The target is a transcriptional regulator with an XRE-family HTH domain, from Nitrobacteraceae.

Target sequence: MRKAGDDIVKDTFGRKVRELRLSLSMSQADLADRTETRQAFISEIERGEANPTLDSILRIATALGVEVVELFDSRQ

Starting nanobody, numbered sequentially along the chain: QVQLQESGGGLVQAGGSLRLSCAASGSLFSSAAMGWYRQAPGKQREFVAISNNVEASYAGSVKGRFTISRDNAKNTVYLQMNSLEPEDTAVYYCNVVQRRRQYWGQGTQVTVSA

Structure prediction before any mutation:
């Protein structure tokens, strides 16, 4: 069971990462390559189960071609 | 809306260097990812490097030998390839990701002779 505040932030991040990745027709493995990480870590992020470092967040924003703030926009 | 023109490929001896360029036409977001993939004959296209205004990422096989850089005034990304090996022989493709879209260049051939 997730904590309420922690759930909101991690869920938003995971949902935005998944949404953008899918809109670009990228697999989780493709995104992992572009972010220098493991596919399993991308999967954990998208499920809202990871606690990524700031560096990981920056690499993901870079790989998806967006600003970091866009990954934390809770609308939608 | 984004068109890509690669240049700088060619033939080089092992241990040599090449610099690839990719100029983008049109407006890019500052957050756009510009980068490079490559495809050797009979192999899948593989990631090489990407950059935006925040950070760069590299495939493990090229780390320390290749450097990506970006000139935002010219909407151009560069790939400096040092210590080239025959295994780096491939068609190199420029890639841009922004606004939920990917854009690809036509490719430039890099051939590294032993």

Every structure and every effect on binding described here is a computer prediction, not a measurement.

What does A33E do? The binder's A33, in CDR1, only grazes the target's R34, T62, A63 and G65.

Prediction: Predicted affinity falls steeply, and the variant has no reliable bound pose. Glutamate could in principle pair with the target's R34, but it is probably too large for this space. The starting sequence remains the working design.

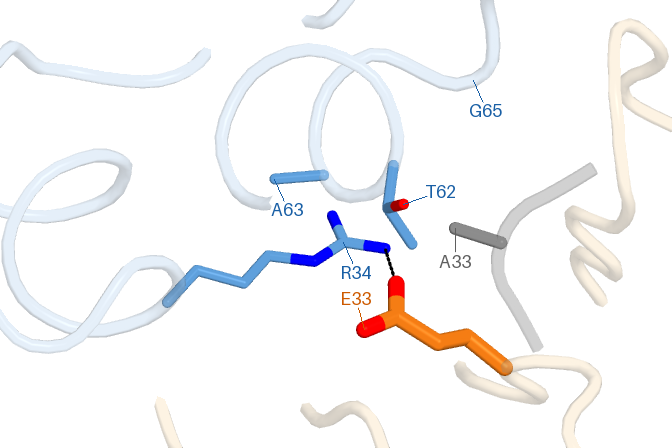
A33E beside target R34, T62, A63 and G65, with the old side chain in gray, the new one in orange and target residues in blue. Throughout, dashed lines are the polar contacts of just the one model drawn; some don't hold up in repeat predictions, and the text doesn't count them.

How does S57D fare in CDR2? The binder's S57 hydrogen-bonds to the backbone of target R34 and rests against target E36.

Prediction: The modelled interface deteriorates badly, leaving the binder's placement uncertain. A likely cause is that aspartate brings a negative charge next to E36 and cannot donate a hydrogen bond as serine does.

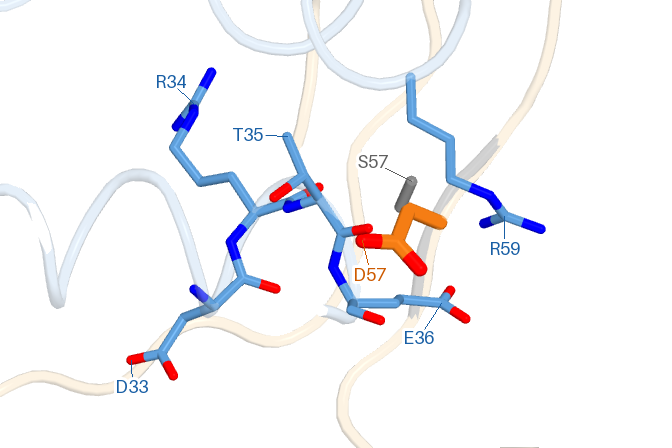
S57D laid onto the earlier design's pose, near target D33, R34, T35, E36 and R59.

What happens with I50V, which takes one carbon off a CDR2 side chain lying against the target's R34 and A63?

Prediction: Predicted affinity rises, and I50V enters the working design. Valine keeps the contact with R34 and gives up A63. Farther away, binder R100 gains a salt bridge to target E70 and leaves target S23. The smaller side chain may let the two proteins settle together more comfortably.

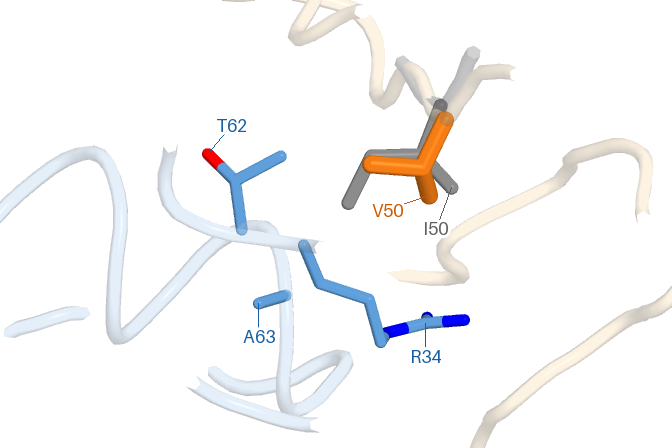
I50V with target R34, T62 and A63.

What is the effect of N95L in CDR3? The binder's N95 makes a hydrogen bond to the target's R34.

Prediction: The substitution is predicted to diminish binding greatly, and no dependable complex emerges. Leucine is close to asparagine in size, but its side chain cannot hydrogen-bond, so it probably deprives the arginine of a polar partner.

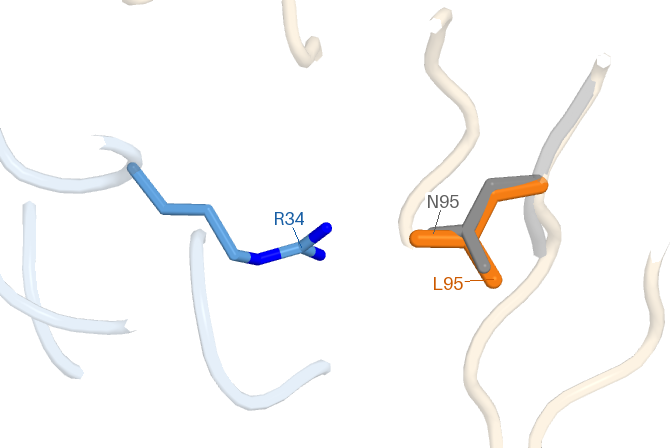
N95L laid onto the earlier design's pose, next to target R34.

How does the pair Y58N/N95S compare? In CDR2, Y58 bonds through its backbone to target E36, while the binder's N95 hydrogen-bonds to target R34.

Prediction: There is a large fall in predicted affinity, with no trustworthy pose. Serine may be too short to reach R34, though the two substitutions arrive together and neither can be blamed alone.

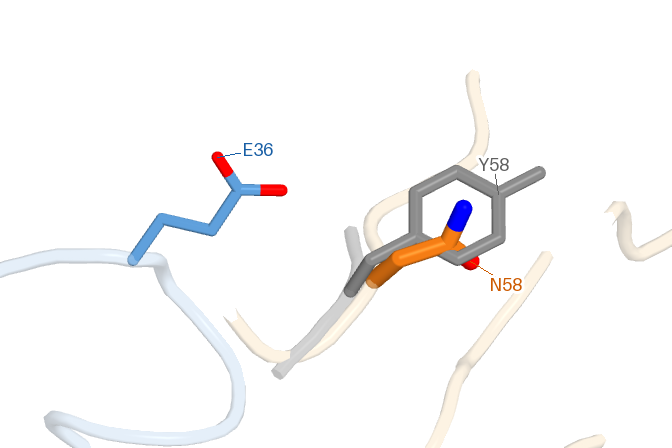
Y58N laid onto the earlier design's pose, next to target E36.

What about S57T, which keeps the hydroxyl and adds a methyl group? In the working design, S57 touches target E36 and hydrogen-bonds to target R59 and to the backbone of target R34.

Prediction: The modelled interface deteriorates sharply. Threonine lies against R34 and E36 but makes neither hydrogen bond. The binder also loses the bonds from S31 to target G65 and from Y58 to target E36, along with the contact between its E55 and target T62. The extra methyl seems enough to nudge the binder out of register.

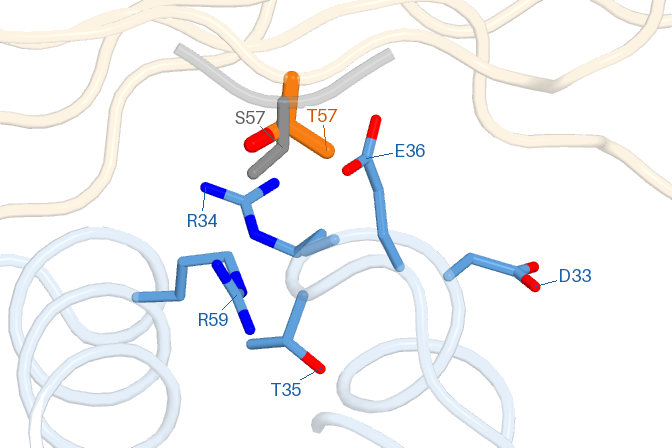
S57T among target D33, R34, T35, E36 and R59.

What does a hydroxyl do in CDR1, as in A33S? The alanine it replaces makes only glancing contact with the target's R34, T62, A63 and G65.

Prediction: A33S is predicted to boost binding and joins I50V in the working design. The serine hydrogen-bonds to R34 and to the backbone of T62, and nestles against T62. Binder S30 gains a bond to target E67, although binder E55 leaves T62 and binder R100 loses its salt bridge to target E70. Serine appears small enough to fit where glutamate does not, while satisfying nearby polar groups.

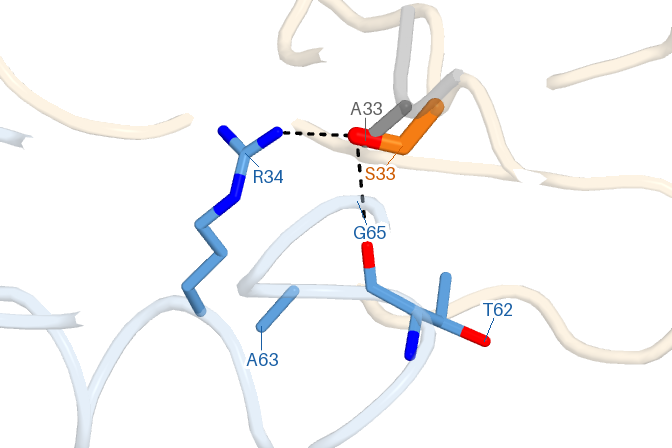
A33S with target R34, T62, A63 and G65.

Does R101K make a difference? This CDR3 arginine only brushes the target's L24, and lysine keeps its charge.

Prediction: Predicted affinity falls, so R101 stays. Lysine brushes L24 just as lightly, and over in CDR2 the backbone of A56 loses a hydrogen bond to target R59. The local contacts do not explain the result.

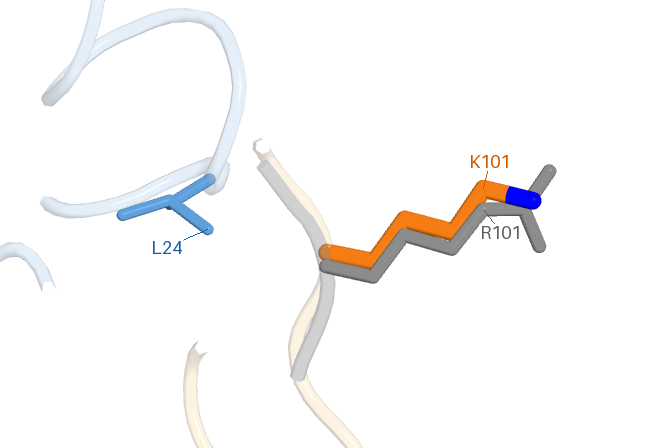
R101K near target L24.

What comes of introducing opposite charges with S33E/V50R? The binder's S33 hydrogen-bonds to target R34 and T62, and its V50 lies against that same arginine.

Prediction: Binding is predicted to diminish drastically, and the variant cannot be placed with confidence. Both new side chains are much longer than the old ones and may crowd R34. Glutamate at binder position 33 already fares poorly alone, so this variant says little about the share of V50R.

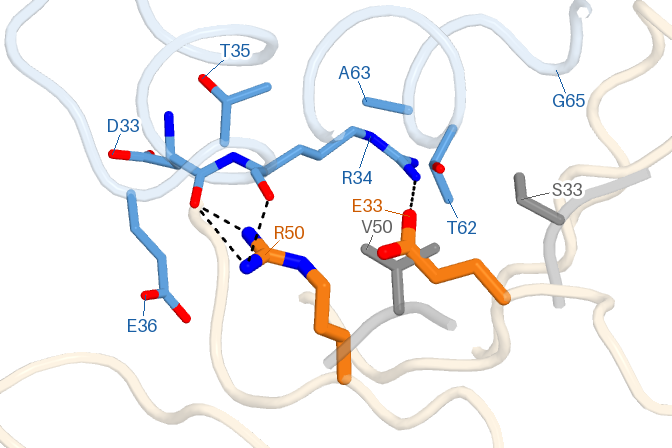
S33E/V50R among target D33, R34, T35, E36, T62, A63 and G65.

How does Y58I play out? It exchanges an aromatic ring for a branched aliphatic group at the CDR2 residue whose backbone bonds to target E36.

Prediction: Predicted affinity is essentially unchanged, and the working design keeps Y58. The bond to E36 survives, as suits a main-chain interaction, although binder A56 and S57 lose their bonds to target R59. The ring itself appears dispensable, which hints that N95S is the costlier half of Y58N/N95S without proving it.

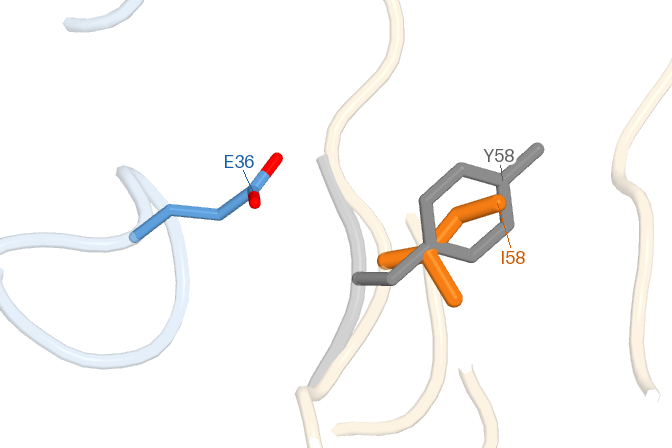
Y58I beside target E36.

What does S57R do with a long, positive side chain? The binder's serine sits against the target's acidic E36 and bonds to its R59 and the backbone of its R34.

Prediction: Predicted affinity falls a long way. The arginine touches E36 and forms a salt bridge with target D55, but it also presses against the like charge of R59. Binder E55 gains a bond to target T62, while binder S30 and A56 lose hydrogen bonds and S33 no longer sits snugly on T62. Bulk and repulsion probably outweigh the new salt bridge.

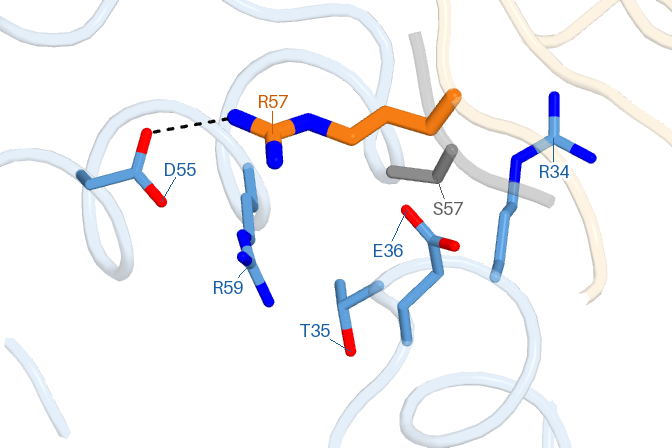
S57R with target R34, T35, E36, D55 and R59.

What follows from S33L/N95E? Both original binder residues hydrogen-bond to target R34, and S33 also bonds to the backbone of target T62.

Prediction: The modelled interface deteriorates severely, with no well-defined pose left to inspect. Leucine removes a hydroxyl and adds bulk, and glutamate may be too long to meet R34 despite its complementary charge. Either or both could be responsible.

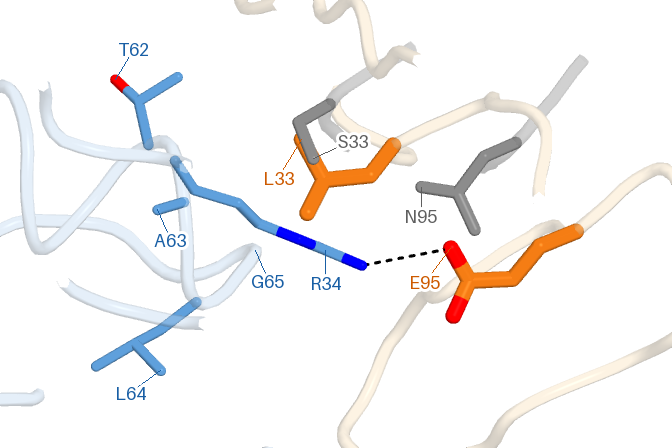
S33L/N95E near target R34, T62, A63, L64 and G65.

How does the binder respond to F29S/E55M? F29, in CDR1, has no consistent contact with the target. E55, in CDR2, touches target L58 and lies near the negative charge of target D55.

Prediction: The modelled interface improves, and both substitutions pass into the working design. Methionine lies along target L58 and R59, while binder S29 has no lasting partner on the target. Trading charge repulsion for nonpolar contact is a plausible explanation, but no variant separates E55M from F29S.

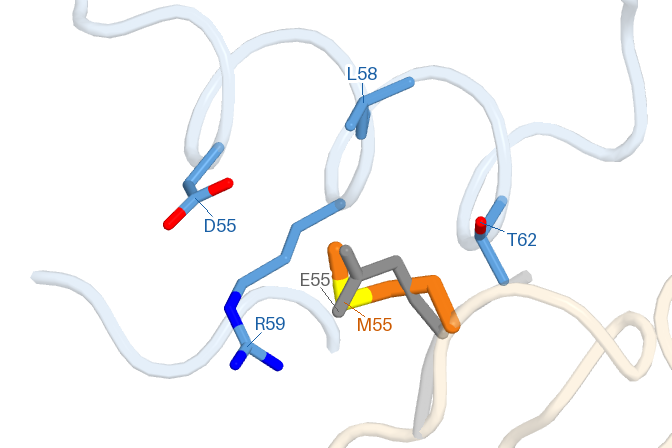
E55M with target D55, L58, R59 and T62.

What if two side chains shrink, as in S57G/V97A? The binder's S57 now touches target E36 and bonds to target R59, and V97 in CDR3 rests on the target's L24 and L64.

Prediction: A steep fall in predicted affinity follows, and the binding mode becomes uncertain. Glycine removes a hydroxyl and loosens the backbone, while alanine would cover less of the two leucines. Their separate costs are unknown.

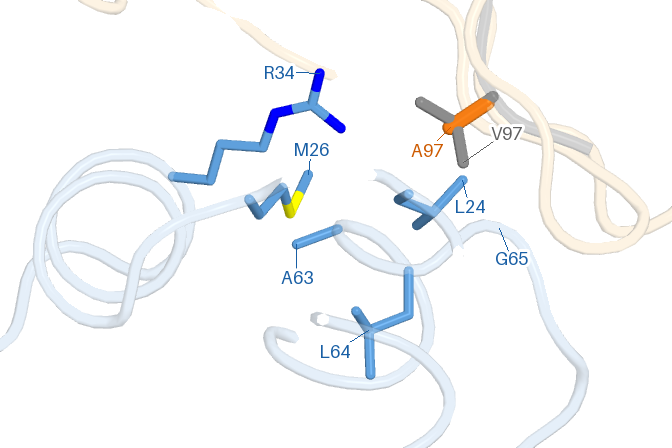
V97A among target L24, M26, R34, A63, L64 and G65.

What does R100K change in CDR3? In the current working design, R100 leans on target L20, sits near the like charge of target K16 and again forms a salt bridge with target E70.

Prediction: The modelled interface neither improves nor deteriorates appreciably, and R100 is retained. Lysine keeps the L20 contact but has neither the salt bridge nor the close approach to K16, so the lost attraction and the relieved repulsion may cancel.

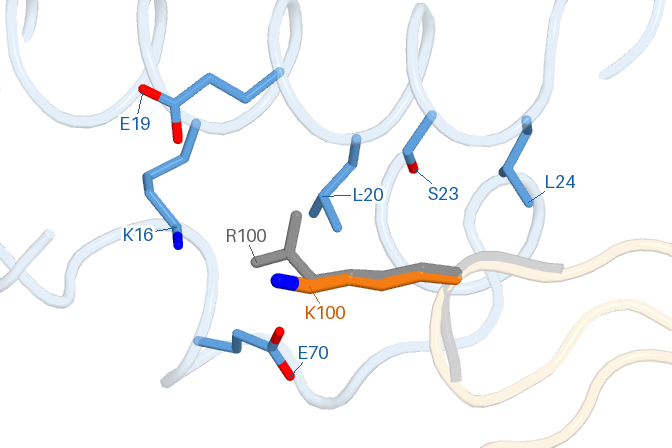
R100K with target K16, E19, L20, S23, L24 and E70.

How does V50R behave on its own? The binder's valine sits directly against target R34.

Prediction: It is predicted to diminish binding heavily, and no convincing pose is found. A second arginine would probably crowd and repel R34. Given that valine also outperforms isoleucine, this position seems to favor a compact nonpolar group.

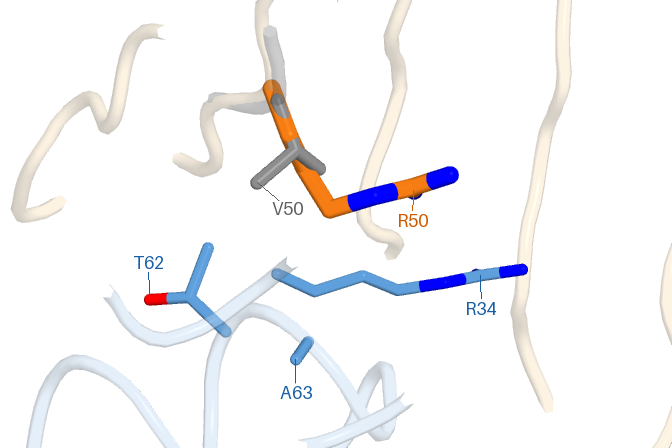
V50R beside target R34, T62 and A63.

What is the result of R99Y? It puts an aromatic ring in place of a CDR3 arginine that just skims target G65.

Prediction: Predicted affinity holds about level, and the substitution is not carried forward. Tyrosine makes no persistent contact with the target, suggesting that this position contributes little to the interface.

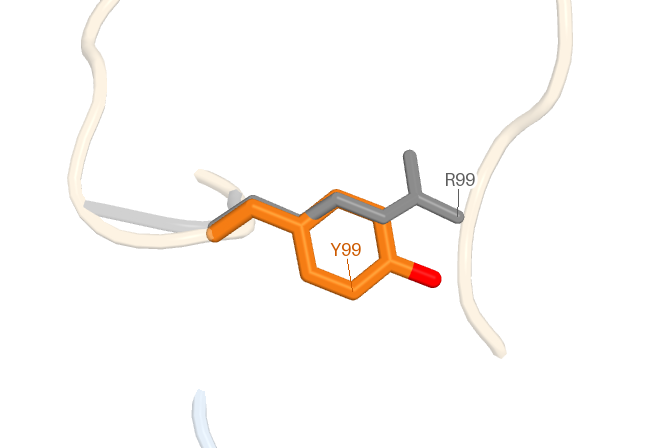
R99Y, with no target residue close enough to be drawn.

What does one more carbon do in V97I? The binder's valine lies on the nonpolar patch formed by target L24 and L64.

Prediction: Little changes in predicted affinity, so V97 stays. Isoleucine keeps both leucines and also reaches target R34, but close packing is lost between binder S33 and target T62, and between binder Q102 and target L24. The gain and the losses may offset each other.

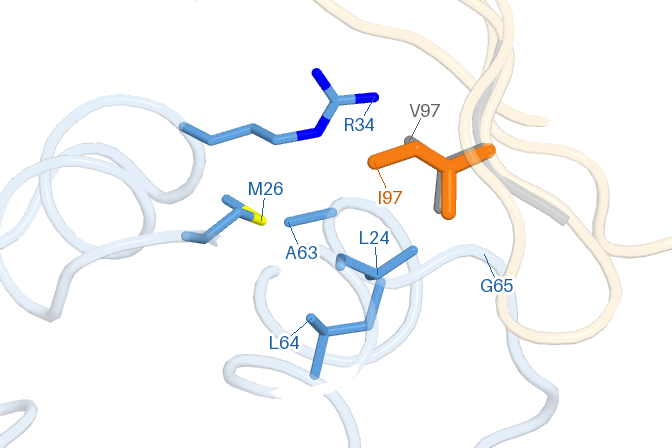
V97I among target L24, M26, R34, A63, L64 and G65.

The best design overall carries F29S/A33S/I50V/E55M. Its interface is modelled with confidence, and its predicted binding is far better than that of the starting nanobody.

Final sequence: QVQLQESGGGLVQAGGSLRLSCAASGSLSSSASMGWYRQAPGKQREFVAVSNNVMASYAGSVKGRFTISRDNAKNTVYLQMNSLEPEDTAVYYCNVVQRRRQYWGQGTQVTVSA

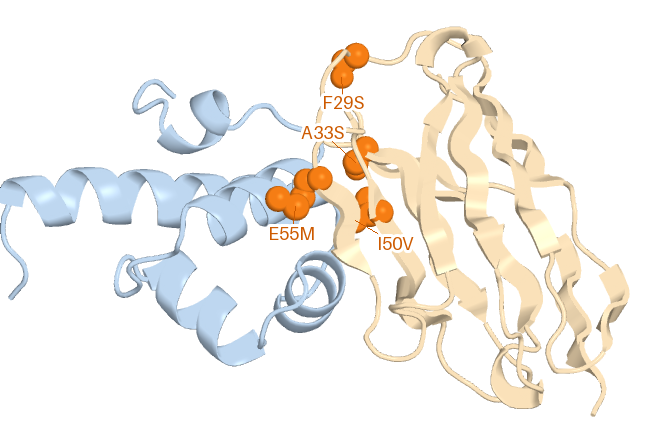
The whole final complex, with the target in pale blue, the binder in pale orange and the side chains that differ from the start as orange spheres.

Above all, the predictions favor a binder that fits closely around the target's R34. The binder's S33, Y37 and N95 supply hydrogen bonds to it, while F47 and V50 provide nonpolar surfaces. Among the residues tried, serine suits position 33, valine position 50 and asparagine position 95. Every variant with a charged residue at one of these three positions, or leucine at 33 or 95, fares far worse, even when the charge is opposite to that of R34.

In CDR2, the predictions favor serine at position 57, between target E36 and R59, where even threonine is poorly tolerated. Binder position 58 bonds through its backbone and accepts tyrosine or isoleucine. Methionine at binder position 55, tested only alongside F29S, appears to suit target L58 and R59 while keeping a negative charge away from target D55. The binder's S31, N52, K63 and Q102 add polar contacts with target G65, T62, E36 and L24, respectively, though like Y37 and F47 they are never varied.

In CDR3, valine or isoleucine at position 97 covers the target's L24 and L64. Positions 99 and 100 tolerate the substitutions tried, whereas 101 favors arginine over lysine for no evident reason. The main thing to avoid is added bulk or charge in the center of the interface, where predicted binding is best with compact, neutral side chains whose hydrogen bonds line up with the target.